Side-chain replacements in a minibinder against Halococcus cytidine deaminase

The target was a cytidine deaminase from Halococcus: MDDDELIDHAREATASAHVPYSEYRVGAALETADGTVFLGCNIENANYSNSLHAEEVALAEAVKNGHHDFARLAVASSERDGVLPCGMCRQSLSEFCDDDLRVLCDEEDSKSEYRLGELLPDAISAETLGR

The starting binder was a 94-residue minibinder: GFDVKKFKEEIKDLKPRETVFKVMKVLTQGVFDLNSEEDVEKLEELMEYLIEKHPNSSAEIEVDSYGNIWFNFSVEDEDGRTWAIGVHLRIKNQ

The two are predicted to dock like this:
């Protein structure tokens, strides 16, 4: 599966989002090292702090099924605006994913690619906490 | 409420990956009462149908350590790739 196909699946997942408050749909496709694809979408809550993010939904499902090695993450929004994982999602991803995890973000005419380590230059790490 | 008979009709001709996306979309929008025999029977009927329709699949209801209810579904497509979802079910009065 090429990068554009994985992004297309993240985009397709946006249709499943439950977003009655923001109407901003986010979809995620998380590919494991063995090629399994876990899908996620955002699920808003009236108590805003309890909302579930697309990336975390996909990650949680993968971890629950014993997957701890990841190759790529695609993230898309209904606006196709190059949405990035938020800071909390980046920190959650760093718990299970290498700094070399490829993060693909959907844009209308292109895609943006990052390494997870580029998105978390000052993140809390086991090294920082363990000093 | 959730109309399992209509849903089965909507997915009967779908390929494995298409079924995953449709299950995700429909169940994310639903509200369920797991103390209702009717709602439990509908979810069980859906799981049985999904497994029957897609021989290389699994479907289950899971309660996590926080009490959240998940509908887990995975299926292998014709190219041998596995597609997986966990839908956090919205439970009536929660």

The binder's third strand paired with a target strand, with binder T82 and A84 making backbone hydrogen bonds to the stretch from target V37 to L39. The binder's second helix lay against the target helix carrying H9, E12, A13 and S16. Salt bridges joined binder R17, E62 and R81 to target E12, K64 and E31, respectively.

All structures and outcomes here were computed predictions, and no binding was measured. Each trial made one replacement in the best binder so far, called the reference.

Trial 1 made F21I in the second helix, where phenylalanine rested against target H9, E12, A13 and L39. The replacement was predicted to weaken binding greatly. The variant could not be placed reliably on the target, perhaps because a shorter, branched side chain could not span the surface that the ring had covered.

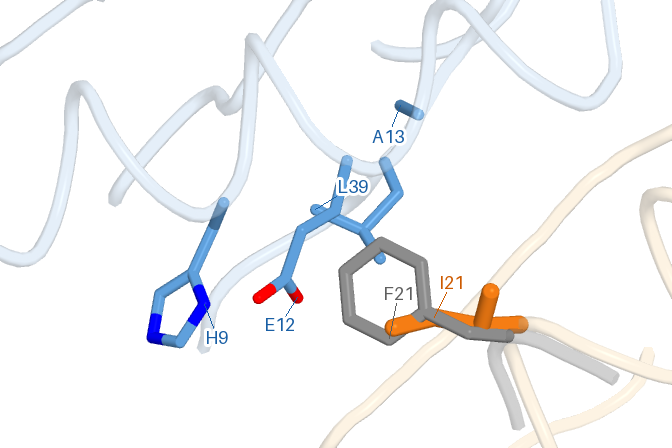
Binder F21I, with the old side chain in gray, the new one in orange, and target H9, E12, A13 and L39 in blue. In every panel, a dashed line is a polar contact in that particular model; the discussion ignores those that don't recur across predictions.

Trial 2 made Q29W in the same helix, where glutamine hydrogen-bonded to the backbone of target A17. This change sharply decreased the binder's predicted affinity. No dependable bound arrangement emerged. Tryptophan was probably a poor stand-in for a slender amide beside exposed backbone.

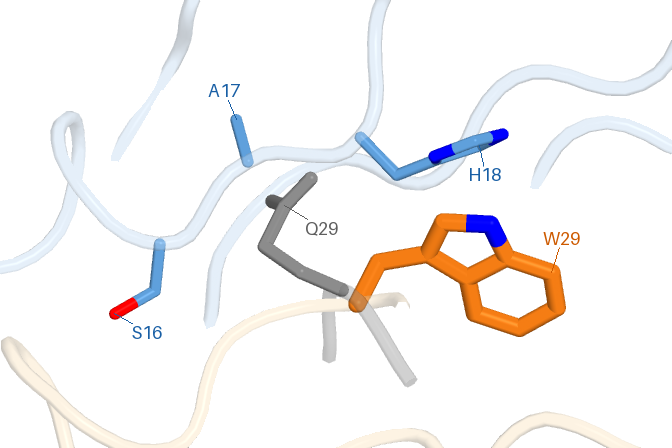
Binder Q29W with target S16, A17 and H18.

Trial 3 made W83Y in the third strand, where tryptophan touched target M1, H9, V37 and L39. Predicted affinity roughly held, and the reference was kept. Tyrosine retained all these neighbours except L39 and hydrogen-bonded to H9, while binder Q29 gained a hydrogen bond to the backbone of target A15. The smaller ring apparently served about as well.

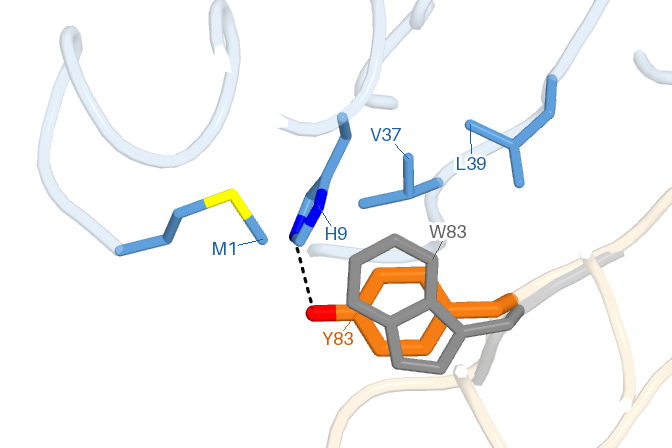
Binder W83Y with target M1, H9, V37 and L39.

Trial 4 made K25M in the second helix, where lysine lay against target S16 and shared a backbone hydrogen bond with it. The replacement was predicted to weaken binding severely. The complex became too uncertain to interpret. Methionine has similar reach but no charge, so the polar tip may have mattered, although it had formed no salt bridge with the target.

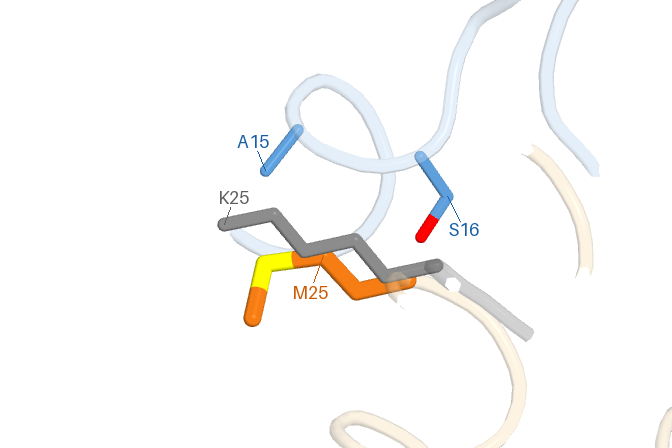
Binder K25M with target A15 and S16.

Trial 5 made I51V in the third helix, at a position with no persistent target contact. The change left the binder's expected affinity about the same and was not kept. Valine also stayed off the interface, where losing a little bulk presumably mattered little.

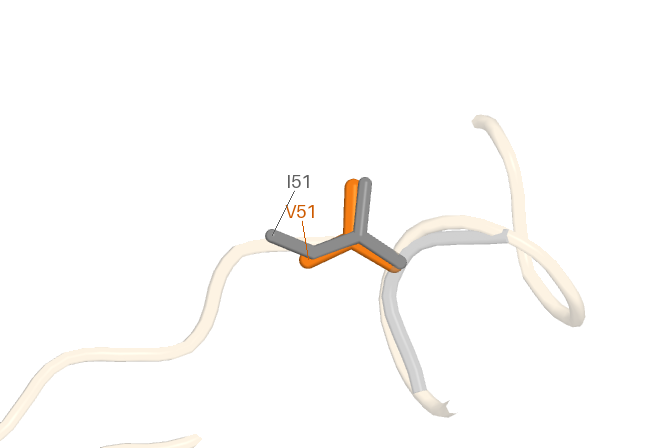
Binder I51V, with no target residue near enough to draw.

Trial 6 made M24F in the second helix, where methionine nestled against target S16, L39, G40 and C41. As a result, computed affinity fell steeply. The variant had no trustworthy placement, suggesting that a rigid ring could not follow the contour that a flexible chain had fitted.

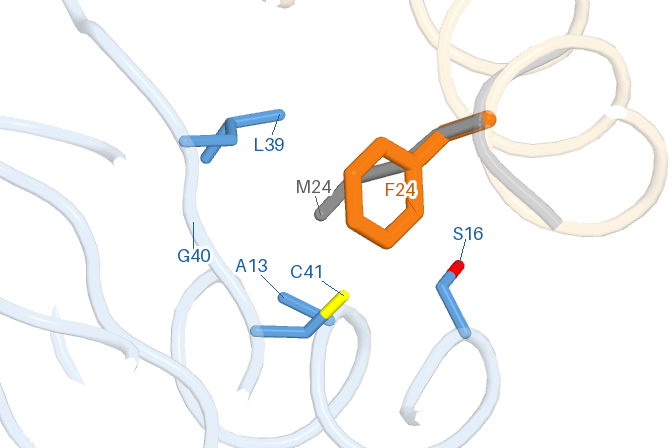
Binder M24F, overlaid on the earlier design's pose, with target A13, S16, L39, G40 and C41.

Trial 7 made G86N in the third strand, where glycine only grazed target V57 and E61. The replacement greatly weakened modelled binding. No clear binding mode remained. Glycine has no side chain, so its sparse contacts may have concealed a tight space with no room for one.

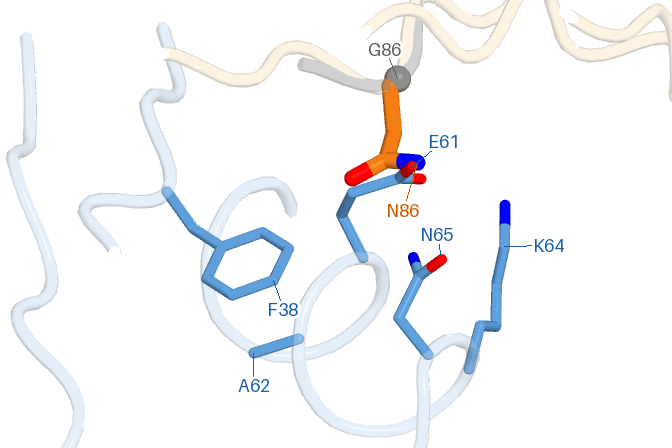
Binder G86N, overlaid on the earlier design's pose, with target F38, E61, A62, K64 and N65.

Trial 8 made W83T, removing the ring that lay on target M1, H9, V37 and L39. This change decreased the binder's predicted affinity by a wide margin. Its position on the target became uncertain. Since tyrosine had been tolerated, the likely requirement was a broad aromatic surface, which threonine lacked.

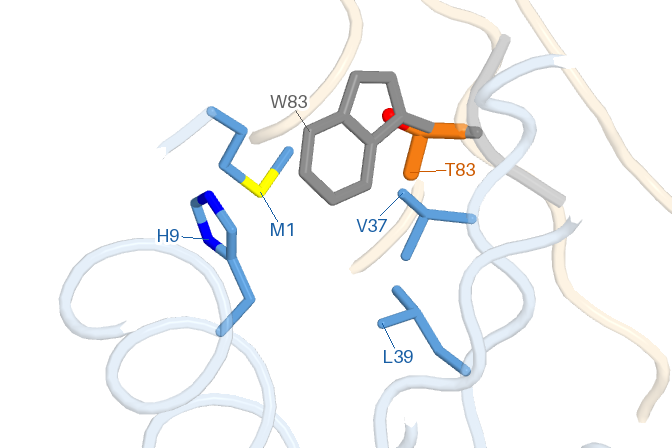
Binder W83T, overlaid on the earlier design's pose, with target M1, H9, V37 and L39.

Trial 9 made N72D in the second strand, where asparagine brushed target E61 and K64. As a result, predicted affinity rose greatly, and the variant became the reference. Aspartate formed a salt bridge with K64, which apparently outweighed its closeness to the like charge of E61. Elsewhere, binder Q29 gained a hydrogen bond to the backbone of target A15, and binder M24 lost contact with target C41.

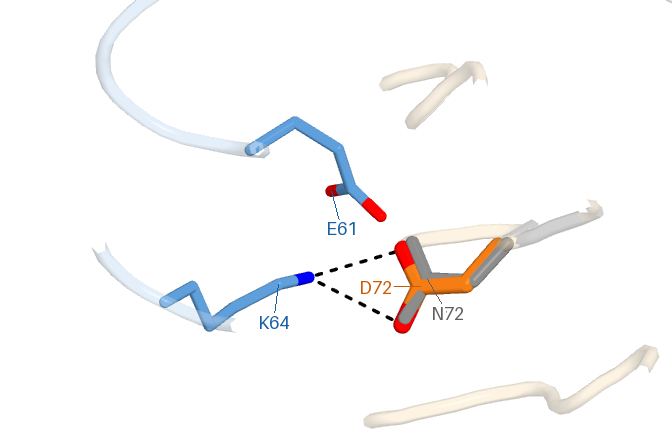
Binder N72D with target E61 and K64.

Trial 10 made R90N in a binder loop, where arginine leaned on target H18 and hydrogen-bonded to it. The replacement was predicted to weaken binding. Asparagine made no lasting target contact, probably because it was too short. Binder T28 also lost target I43, and the hydrogen bond from binder Q29 moved from the backbone of target A15 to that of S16.

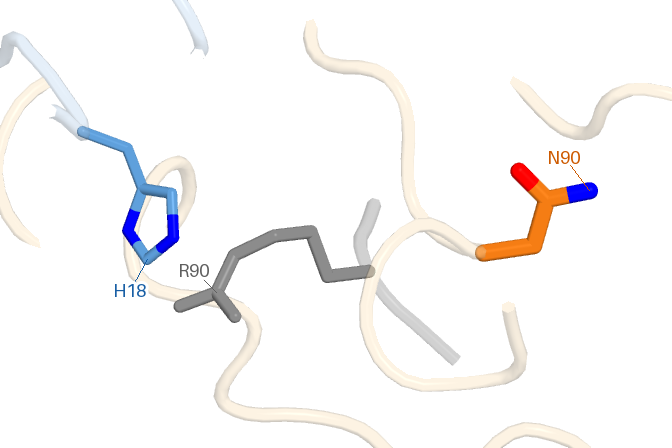
Binder R90N with target H18.

Trial 11 made M24H, at a methionine that now touched target A13, S16 and L39. The change sharply decreased the binder's computed affinity. As with phenylalanine, no reliable complex was found. A ring again seemed ill suited, and histidine's polarity may have added a cost beside the target's leucine.

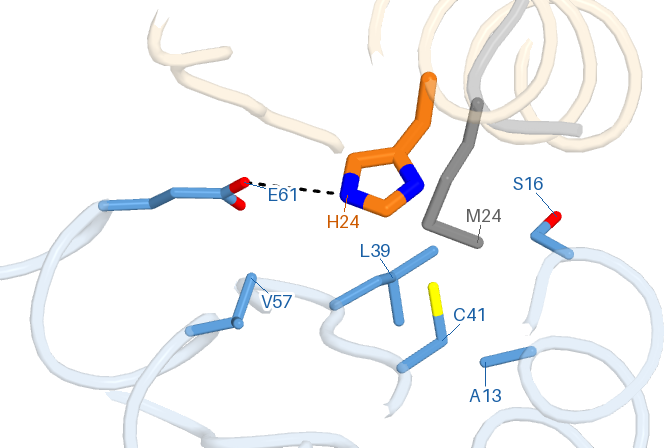
Binder M24H with target A13, S16, L39, C41, V57 and E61.

Trial 12 made H88P in the third strand, where histidine touched target L52. As a result, predicted affinity increased, and the variant, still carrying N72D, became the reference. Proline kept L52 and also reached target I43, so its compact nonpolar ring plausibly suited these hydrophobic loop residues. Proline often disrupts strands because it lacks a backbone NH, but this position lay beyond the segment paired with the target.

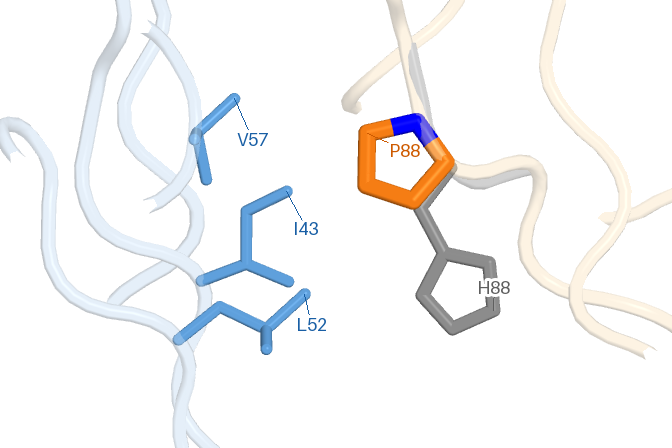
Binder H88P with target I43, L52 and V57.

Trial 13 made M24L, where the new reference's methionine contacted target A13, S16, L39, G40 and C41. The replacement was predicted to weaken binding. Leucine kept only S16 and C41. Binder W70 gained target A60, while binder R90 lost target H18. Hydrophobicity alone seemed insufficient, and together with the ring variants this pointed to a need for methionine's unbranched, flexible shape.

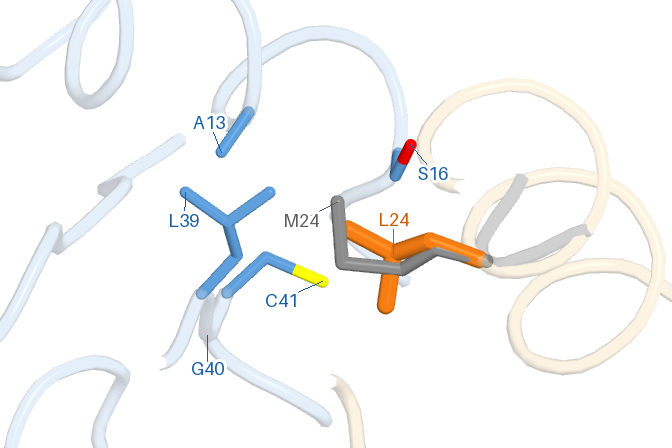
Binder M24L with target A13, S16, L39, G40 and C41.

Trial 14 made W83Y in this reference, where tryptophan touched target M1, H9 and V37. The change hardly altered the binder's predicted affinity and was not carried forward. Tyrosine kept the same neighbours, again suggesting that either ring could serve. Binder T28 gained contact with target C41, while binder D79 and R81 came near the like charges of target E5 and R72, respectively.

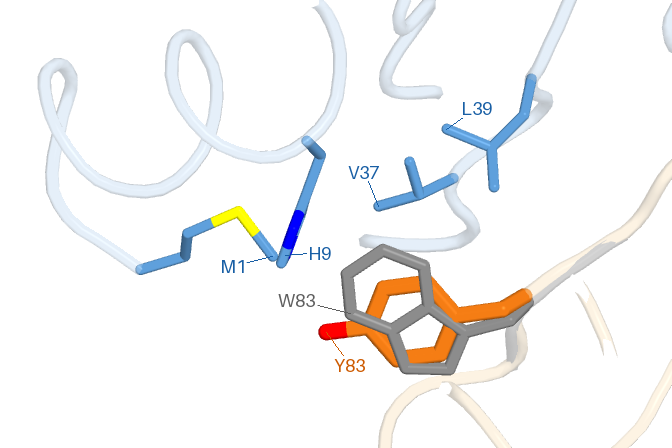
Binder W83Y with target M1, H9, V37 and L39.

Trial 15 made D72Y, at the aspartate that lay against target E61 and formed a salt bridge with K64. As a result, expected affinity dropped steeply. Tyrosine touched target E61 and N65, but the salt bridge was gone, which was probably the main cost. Binder R17 and T28 gained hydrogen bonds to target H9 and the S16 backbone, but binder T28, P88 and R90 lost target I43, L52 and H18, respectively.

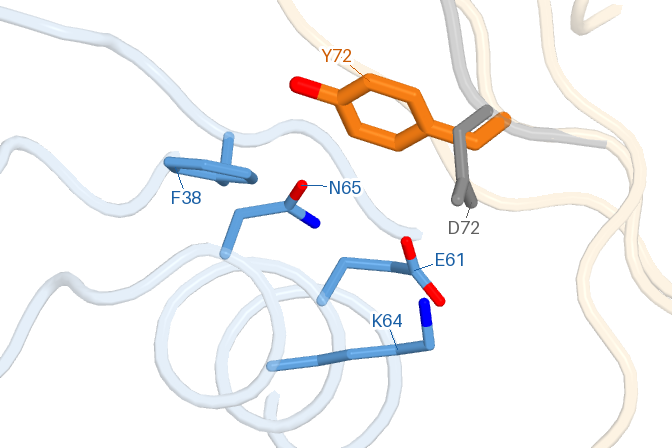
Binder D72Y with target F38, E61, K64 and N65.

Trial 16 made K25Y, at the lysine resting on target S16. The replacement weakened modelled binding. Tyrosine preserved the backbone hydrogen bond to S16 but leaned on target A15 instead. Binder T28 gained a hydrogen bond to the S16 backbone, and the same contacts with target I43, L52 and H18 were lost as in trial 15. The ring may have shifted the binder, though the contacts did not explain why methionine had been more damaging here.

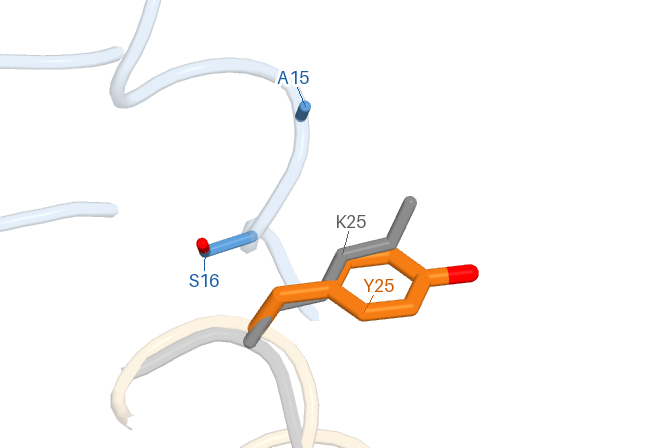
Binder K25Y with target A15 and S16.

Trial 17 made Q29M, at a glutamine that in this reference only skimmed target A15. The change greatly decreased the binder's predicted affinity. Methionine found no stable contact, binder R90 lost target H18, and binder T28 gained a hydrogen bond to the backbone of target S16. Taken with Q29W, this suggested a preference for the polar amide, although such modest contact changes did not account for the size of the loss.

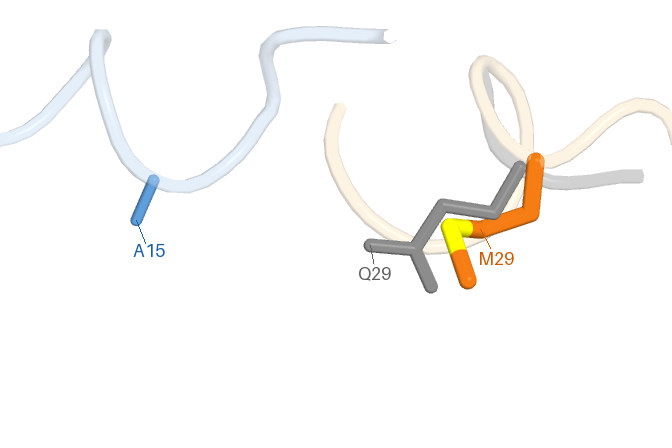
Binder Q29M with target A15.

The best design overall carried N72D and H88P, had a confidently modelled interface, and was predicted to bind far better than the start: GFDVKKFKEEIKDLKPRETVFKVMKVLTQGVFDLNSEEDVEKLEELMEYLIEKHPNSSAEIEVDSYGNIWFDFSVEDEDGRTWAIGVPLRIKNQ

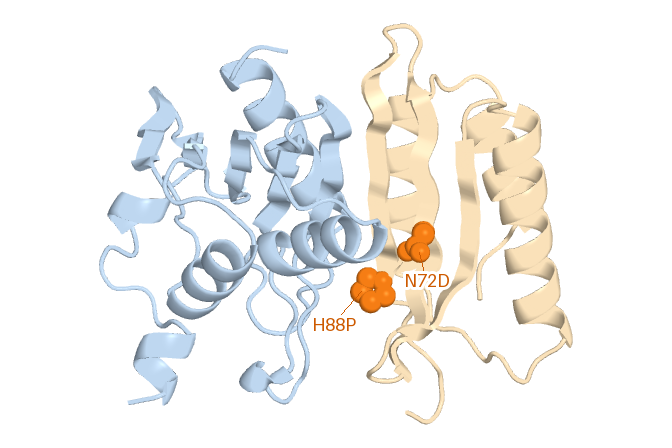
The whole final complex, with the target in pale blue, the binder in pale orange, and the N72D and H88P side chains as orange spheres.

For this target, the predictions favored a binder that paired its strand with target V37 to L39 and surrounded that pairing with closely fitting side chains. On the binder, that meant phenylalanine at 21, flexible methionine at 24, and tryptophan or tyrosine at 83. The gains came from aspartate at binder 72, facing target K64, and proline at binder 88, against target I43 and L52.

The predictions also favored keeping binder K25 and Q29 beside target A15 and S16, and the long arginine at binder 90 beside target H18. They disfavored trading the binder's rings at 21 or 83 for shorter branched side chains, putting a ring or branch at 24, making 25 or 29 hydrophobic, and removing the negative charge at 72. Binder G86 was better left as glycine, a reminder that a position with little contact was not necessarily free to change.